Reading an antibody interface with an archaeal TNase-like protein

The starting design is an antibody Fv modelled against a TNase-like domain-containing protein from Archaea, resting mainly on two target helices and nearby loops.

Target: MDGDTIVISDERVRLVGIDTPELHPTPEPGALEAKQFVEELCFGKEVGLDVDDLEPKDKYGRTLAIVYVNMDNSWVNLNAELLRVGLAEILYIPPSEFNPYRWLESEN

Starting design: VH: QVQLVQSGAEVKKPGASVKVSCKASGYSFTKLLMHWVRQAPGQRLEWMGWIETNSVLKKYSQKFQGRVTITRDTSASTAYMELSSLRSEDTAVYYCAGSETGKRFSYALEYWGQGTLVTVSS VL: DIQMTQSPSTLSASVGDRVTITCRASQSIYTQLAWYQQKPGKAPKLLIYDATSLQSGVPSRFSGSGSGTEFTLTISSLQPDDFATYYCQQGNILSPTFGQGTKVEIK

Co-folded model of the target and the binder:
């Protein structure tokens, strides 16, 4: 679909805590790059979902989750990576068990 | 304030490999998206790839895919670029360049190393 | 890859002149463009990002304009320190590309 909505096993997943530029009706700046990033990271890889237990679906029926991608025996938080490379902005909508601001904090 | 300091010049024969280091100081290494960019004599800048400094994620330019390896050692605040199967056309100055992660303009290369000249001659 | 074409390749100007350098993208890049200054033997220096935003510490005589496929770097009153080569760069983080450069020579 676009950079913050993907399809996994016939389920539409909305990447919780972030907002990518809109692809439709006409691509906003960065929309195509965000979509490409998600496709390249996820293609051919094992993925896992951590569904938002406080708000499992949005008003459009999309599953609200963190998507994890297995890369070289490490699970990478796709939602956070879009923020880190500058292809998404934080979109924190309570209630949610996930705080996207923590994904950008420095490690100790 | 932020400094990127690269390893010294290298002279290599065709077919060899070169590994260039880039040490960051004055800013948290884990907050940088580290790019590698080269410039052959009299030529334009050419992007080679980037690596996140606190994740396994990296991206290579299609031109260099298969010959370039970008790595990092977070404990040493150092990134590395290795280019294999060197040819005379690989003679260039190699730069590391950093942008801040988590910002809209991560393509904009605010911090630059001093450059490392790699000369490939038979 | 998005190709970036600069013009002119070289220009000669006097101190005090208004200098204009253009950059054309092979497809729309919206405002995702940066400008760099490079002096001989030195690393590039970021001047402008997001097409028009002046990087901190860069003199206000530098300005950027444009969107889509056509972009301009302007030096309002050329100074001796501005002798350099200038590069544009399009900002697709997955495949950044640079223009071939414009060398500004002081007459």
């Amino acid at each position: 679909m676009d950079g913050d909505t993907i399809v996994i096993s016939d389920e539409r997943v909305r990447l919780v805590g972030i907002d990518t530029p809109e692809l439709h009706p006409t691509p906003e700046p960065g929309a195509l790059e965000a979509k490409q990033f998600v496709e390249e990271l996820c293609f051919g890889k094992e993925v896992g979902l951590d569904v938002d237990d406080l708000e499992p679906k949005d008003k459009y029926g999309r599953t609200l989750a963190i998507v994890y991608v297995n890369m070289d025996n490490s699970w990478v938080n796709l939602n956070a990576e879009l923020l880190r490379v500058g292809l998404a902005e934080i979109l924190y909508i309570p209630p949610s068990e996930f705080n996207p601001y923590r994904w950008l904090e420095s490690e100790n | 304030q932020v400094q990127l300091v690269q390893s010294g010049a290298e002279v290599k024969k065709p077919g060899a490999s070169v590994k260039v280091s880039c040490k960051a100081s004055g800013y948290s290494f884990t907050k940088l998206l580290m790019h590698w960019v080269r410039q052959a004599p009299g030529q334009r800048l050419e992007w080679m790839g980037w690596i996140e400094t606190n994740s396994v994620l990296k991206k290579y330019s299609q031109k260099f895919q298969g010959r370039v390896t970008i790595t990092r050692d977070t404990s040493a605040s150092t990134a590395y670029m290795e280019l294999s199967s060197l040819r005379s056309e690989d003679t260039a100055v190699y730069y590391c360049a950093g942008s801040e992660t988590g910002k809209r303009f991560s393509y904009a290369l605010e911090y630059w190393g001093q450059g490392t000249l790699v000369t490939v001659s038979s | 890859d998005i190709q970036m074409t600069q013009s002119p390749s070289t220009l000669s100007a006097s101190v005090g002149d208004r200098v204009t350098i253009t950059c054309r993208a092979s497809q729309s890049i919206y405002t995702q463009l940066a400008w760099y200054q490079q002096k001989p033997g030195k690393a590039p220096k970021l001047l402008i990002y997001d097409a028009t935003s002046l990087q901190s510490g860069v003199p206000s005589r530098f300005s950027g304009s444009g969107s889509g496929t056509e972009f301009t770097l302007t030096i309002s009153s050329l100074q001796p320190d501005d002798f350099a080569t200038y590069y544009c760069q399009q900002g697709n983080i997955l495949s950044p590309t640079f223009g071939q450069g414009t060398k500004v020579e002081i007459k």

Numbering is sequential along each chain. Binder residues are marked VH or VL, and all others belong to the target. CDR-H2 covers F37, L41, E81, R84 and V85, with VH K59 forming a salt bridge to E40. CDR-H3 meets R84 and V85, while the VL loops reach P29, E33, Q36, F37 and L87.

Every structure and binding effect here is a computed prediction, not a measurement. Each trial modifies the parent, the best design so far.

Problem 1. In CDR-H3, VH R104 grazes G86 and E89, and VH Y107 has no steady contact. What does VH R104P/Y107F do?

Solution. The pair is predicted to improve binding and is carried forward. VH P104 rests on E89, while VH F107 remains unengaged. VH S106 loses its hydrogen bond to V85, but VH F105 gains contact with P21 and L87 and a backbone hydrogen bond to G86. Proline may favor this loop shape, though neither substitution is tested alone.

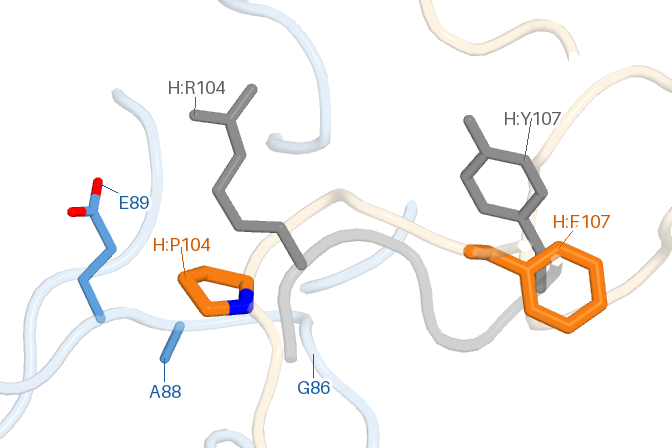
VH R104P/Y107F near G86, A88 and E89, with old side chains gray, new ones orange and target residues blue. The close-ups each come from a single predicted structure, whose polar contacts are dashed; the text counts only contacts that most of the models share.

Problem 2. VH K31 in CDR-H1 has no steady partner. In CDR-H2, VH E52 lies near the like-charged E81, and VH N54 hydrogen-bonds to S106. How does VH K31R/E52D/N54G fare?

Solution. Predicted binding improves, making this the parent. VH R31 reaches S106, VH G54 skims R84, and VH D52, still near E81, forms a salt bridge with R84. The VH T30 backbone also bonds to R84. Better engagement of this arginine may explain the joint gain.

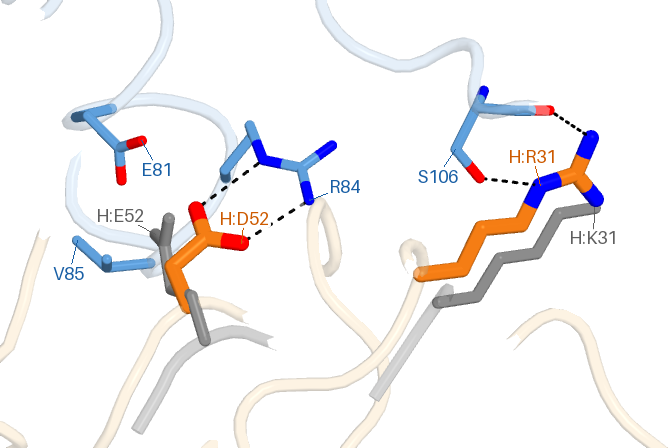
VH E52D and VH K31R with E81, R84, V85 and S106.

Problem 3. VH D52 pairs with R84, and VH F105 lies against P21, G86, L87 and E89. What follows from VH D52Y/F105R?

Solution. These substitutions are predicted to impair binding severely, so the parent stays. The Fv adopts a different pose, with VH Y52 on F37 and V85 and VH R105 unengaged. Removing a salt bridge and a nonpolar anchor together probably undermines the original fit.

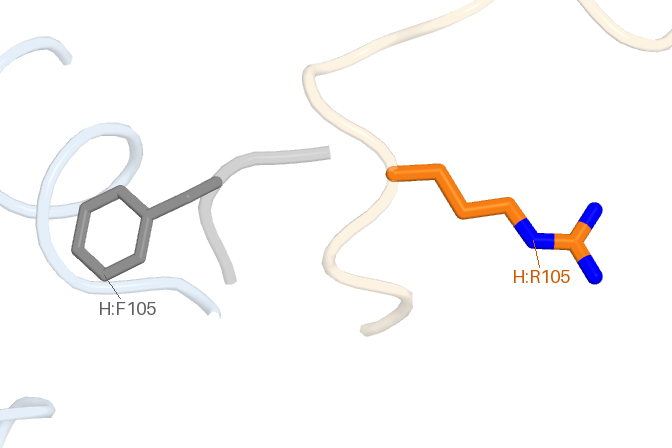
VH F105R, with the old binder laid onto the new pose and no target residue close enough to draw.

Problem 4. VH L57 in CDR-H2 nestles against F37, L41 and E81. What happens with VH L57D?

Solution. A large impairment of binding is predicted, and the variant is dropped. It cannot be placed reliably on the target. Aspartate would bring a charge into a greasy patch beside the acidic E81, which is likely costly on both grounds.

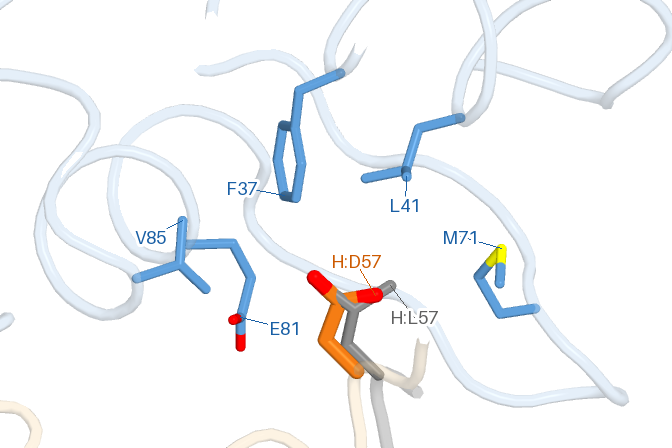
VH L57D laid onto the earlier design's pose, with F37, L41, M71, E81 and V85.

Problem 5. VH S28 in CDR-H1 only brushes S106. What is the effect of VH S28H?

Solution. Predicted binding is essentially unchanged, and the parent stands. VH H28 does lean on S106, but contact with this small loop residue seems to be worth little.

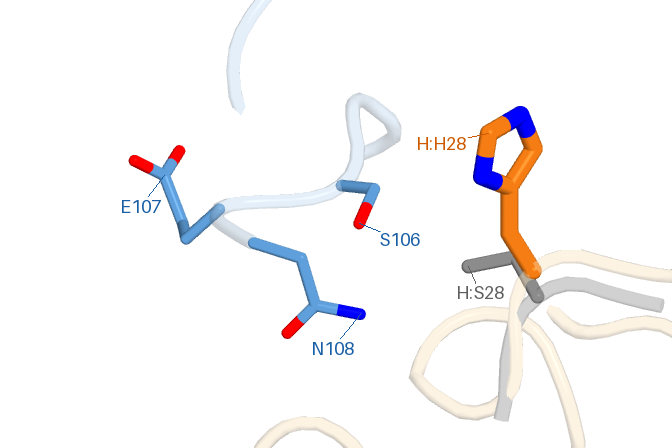
VH S28H with S106, E107 and N108.

Problem 6. At the same position beside S106, what does VH S28T do?

Solution. It is predicted to leave binding about the same and is not kept. VH T28 has no steady contact, although VH T30 gains a hydrogen bond to S106. The position appears tolerant.

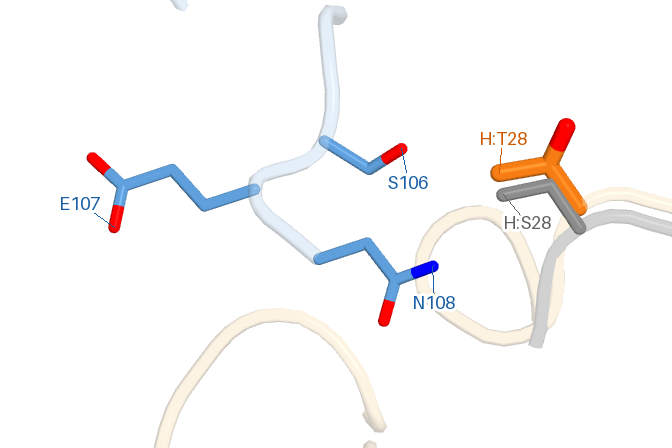
VH S28T with S106, E107 and N108.

Problem 7. VH G102 in CDR-H3 makes a backbone-to-backbone hydrogen bond with R84. How does VH G102R fare?

Solution. Arginine is predicted to impair binding, so glycine stays. The backbone bond survives, and VH R102 adds contact with L104 and a salt bridge to E107. These contacts do not explain the loss; perhaps the loop needs glycine's conformational freedom.

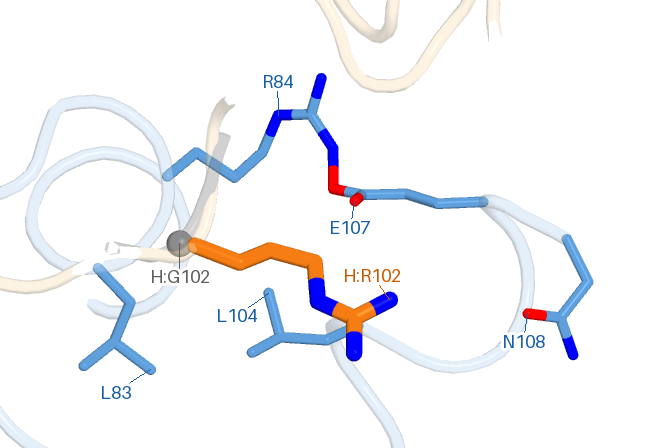
VH G102R with L83, R84, L104, E107 and N108.

Problem 8. VH D52 bridges to R84, and VH F105 covers P21, G86 and L87. What comes of VH D52E/F105Y?

Solution. The pair is predicted to impair binding greatly and is discarded. VH E52 keeps the salt bridge, but VH Y105 loses steady contact. VH W50 also leaves F37, and VH S55 loses its bond to E81. Slightly larger side chains may unsettle both loops, though their separate roles are unknown.

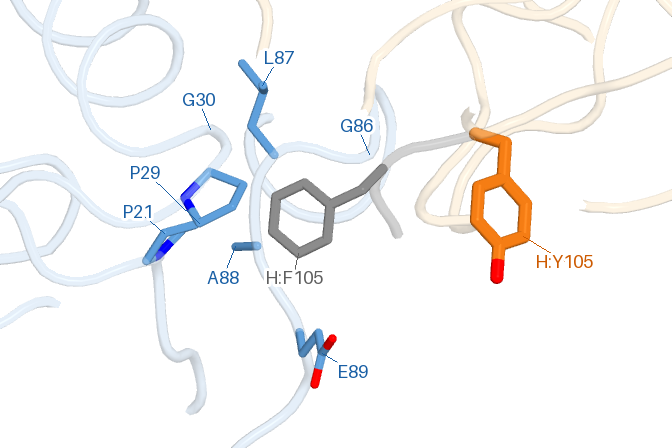
VH F105Y with P21, P29, G30 and the G86 to E89 loop.

Problem 9. VL Y30 in CDR-L1 rests on P29, and VL L94 in CDR-L3 on Q36 and F37. What does VL Y30F/L94N do?

Solution. Predicted binding suffers badly, and the parent remains. No dependable pose emerges. Polar asparagine probably suits F37 less than leucine does, but the missing tyrosine hydroxyl could also matter.

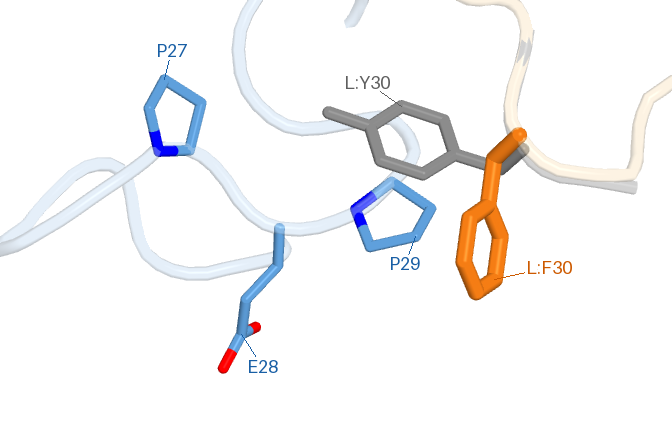
VL Y30F laid onto the earlier design's pose, with P27, E28 and P29.

Problem 10. VL Q32 in CDR-L1 makes glancing contact with G30 and E33. What follows from VL Q32W?

Solution. Tryptophan is predicted to improve binding, and this variant becomes the parent. VL W32 lies against both residues, its broad ring probably covering surface left open by G30's lack of a side chain. Elsewhere, VH R31 gains E105 and VH F105 lets go of E89.

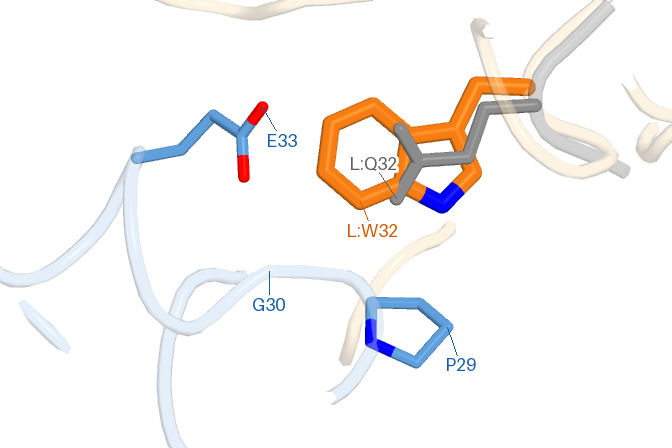
VL Q32W with P29, G30 and E33.

Problem 11. VH S55 in CDR-H2 hydrogen-bonds to E81, VL N92 in CDR-L3 grazes E33, and VL L94 touches E33, Q36 and F37. How does VH S55I with VL N92Q/L94V fare?

Solution. The set is predicted to impair binding sharply and is not kept. VH I55 trades its hydrogen bond for contact with V76, A80 and R84, VL Q92 bonds to E33, and VL V94 shifts to V85. VH K59 loses its salt bridge to E40. The new contacts apparently cannot replace the old ones.

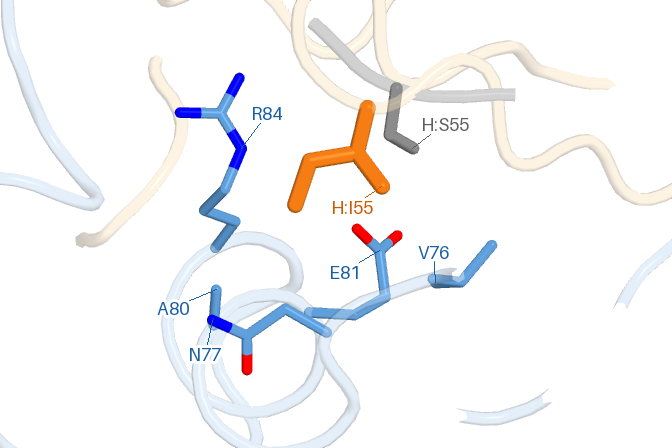
VH S55I with V76, N77, A80, E81 and R84.

Problem 12. VH G54 skims R84, VH P104 meets E89, and VL L94 sits on E33, Q36 and F37. What does VH G54Y/P104V with VL L94Q do?

Solution. A steep drop in binding is predicted, leaving the parent in place. VH Y54 reaches R84 and S106, VH V104 retains E89, and VL Q94 touches F37 and hydrogen-bonds to E40. Contacts offer no clear explanation, though replacing glycine and proline may disturb the loop shapes.

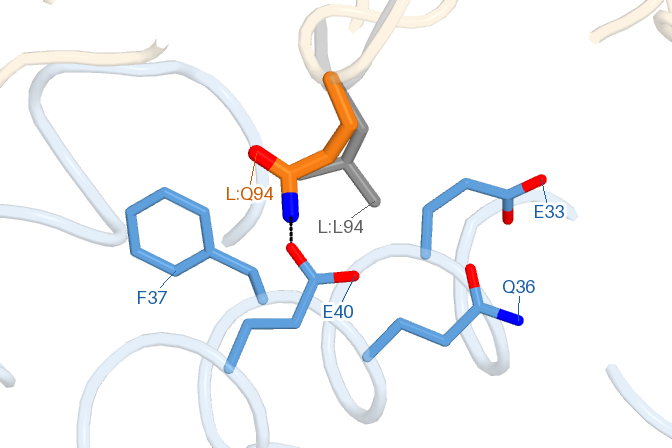
VL L94Q with E33, Q36, F37 and E40.

Problem 13. VL Y30 lies against P29. What happens with VL Y30R?

Solution. This single substitution is predicted to impair binding heavily, so tyrosine stays. VL R30 still touches P29, and VL W32 now does too, so lost contact is not the explanation. A flexible, charged chain may fit proline less well than tyrosine's ring.

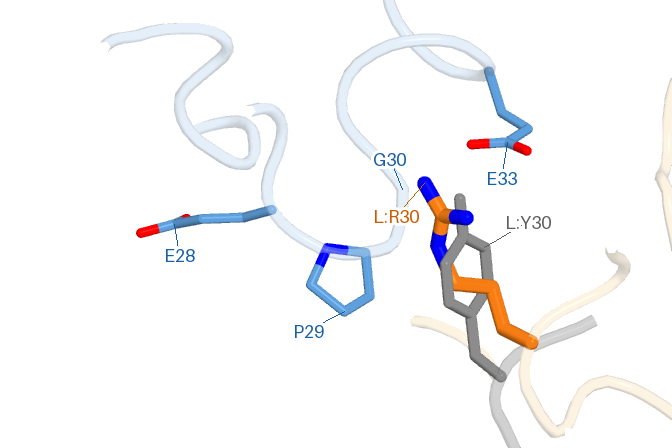
VL Y30R with E28, P29, G30 and E33.

Problem 14. VH F105 covers P21, G86 and L87, and VL I93 in CDR-L3 also touches L87. What comes of VH F105Y with VL I93L?

Solution. Modelled binding is far weaker, and the variant is set aside. This time VH Y105 keeps its contacts and adds E89, while VL L93 moves to V85 and VL L94 loses E33. Either the added hydroxyl or the altered branching could be responsible.

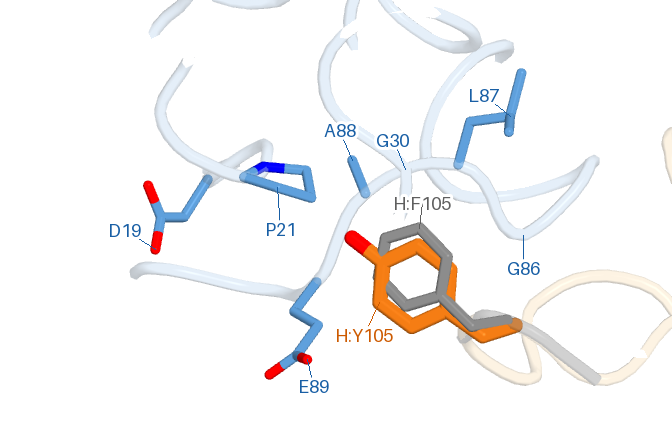
VH F105Y with D19, P21, G30 and the G86 to E89 loop.

Problem 15. VH S55 bonds to E81, and VL W32 covers G30 and E33. How does VH S55T with VL W32H fare?

Solution. Together they are predicted to impair binding strongly and are dropped. VH T55 preserves the hydrogen bond, but VL H32 only brushes P29, G30 and E33. The smaller ring is a plausible cause, although threonine's extra methyl is not ruled out.

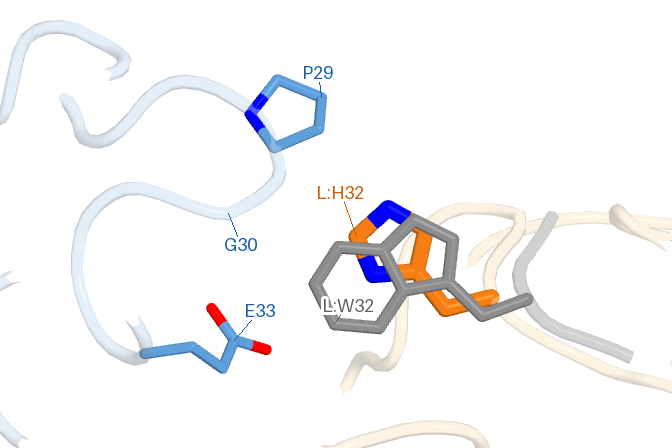
VL W32H with P29, G30 and E33.

Problem 16. VH D52 forms a salt bridge with R84, which VH T101 in CDR-H3 also touches. What does VH D52M/T101S do?

Solution. Binding is predicted to weaken, and the parent is retained. VH M52 contacts R84 and V85, and VH S101 stays on R84. The salt bridge and the VH T30 backbone bond both vanish, suggesting that R84 prefers polar partners here.

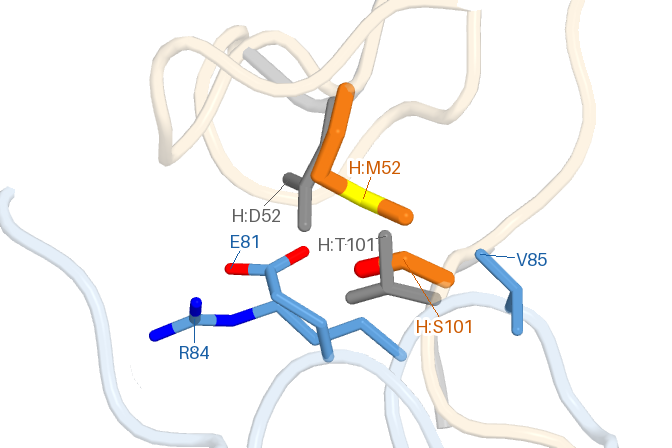
VH D52M/T101S with E81, R84 and V85.

Problem 17. VH F107 now rests on G86, VL Y30 on P29, and VL I93 on L87. What follows from VH F107L with VL Y30F/I93T?

Solution. The combination is predicted to impair binding drastically and is not adopted. Its placement on the target is uncertain. Smaller side chains may leave G86 and L87 poorly covered, and VL Y30F is again confounded with other substitutions.

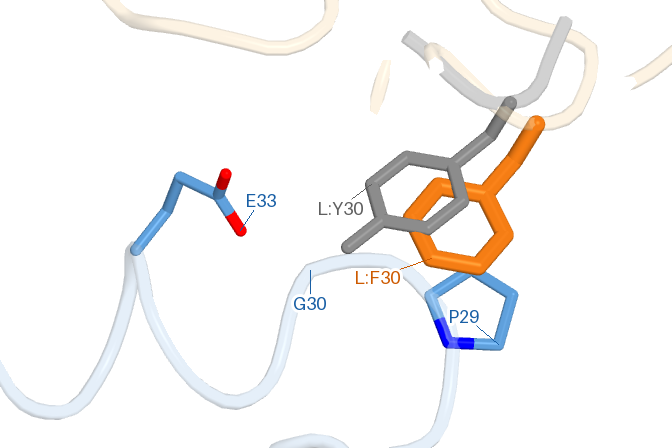
VL Y30F with P29, G30 and E33.

The best design overall comes from trial 10 and carries VH K31R/E52D/N54G/R104P/Y107F and VL Q32W. Its interface is modelled with confidence, and it is predicted to bind far better than the starting design.

Final design: VH: QVQLVQSGAEVKKPGASVKVSCKASGYSFTRLLMHWVRQAPGQRLEWMGWIDTGSVLKKYSQKFQGRVTITRDTSASTAYMELSSLRSEDTAVYYCAGSETGKPFSFALEYWGQGTLVTVSS VL: DIQMTQSPSTLSASVGDRVTITCRASQSIYTWLAWYQQKPGKAPKLLIYDATSLQSGVPSRFSGSGSGTEFTLTISSLQPDDFATYYCQQGNILSPTFGQGTKVEIK

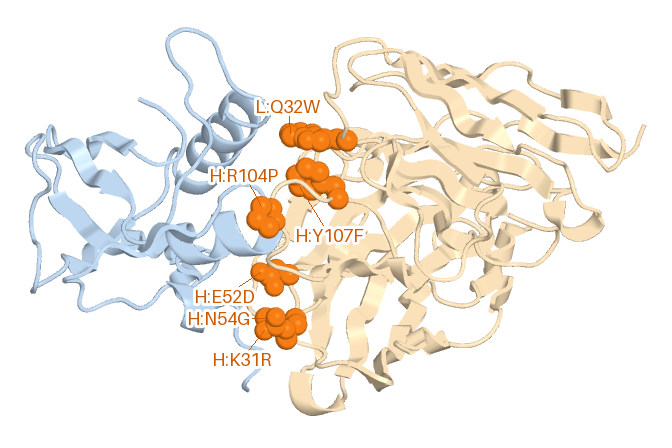
The final complex, with the target pale blue, the binder pale orange and side chains that differ from the start as orange spheres.

On this target, the predictions favor nonpolar cover of the F37 and L41 patch by VH L57, with VH W50 and VL L94 also on F37. They favor tyrosine at VL 30 against P29, a broad aromatic at VL 32 over G30 and E33, and glycine at VH 102, whose backbone bonds to R84. Evidence from combined substitutions also supports aspartate at VH 52 for R84, serine at VH 55 for E81, and VH F105 and VL I93 around L87, with VH P104 and VH F107 alongside. VH K59 supplies a positive partner for E40.

The predictions argue against an acid at VH 57 and arginine at VH 102 or VL 30. Every variant replacing VH D52, VH F105 or VL L94 also fares worse, though always with other changes. VH 28 offers little, and an added contact is not in itself a sign of better predicted binding.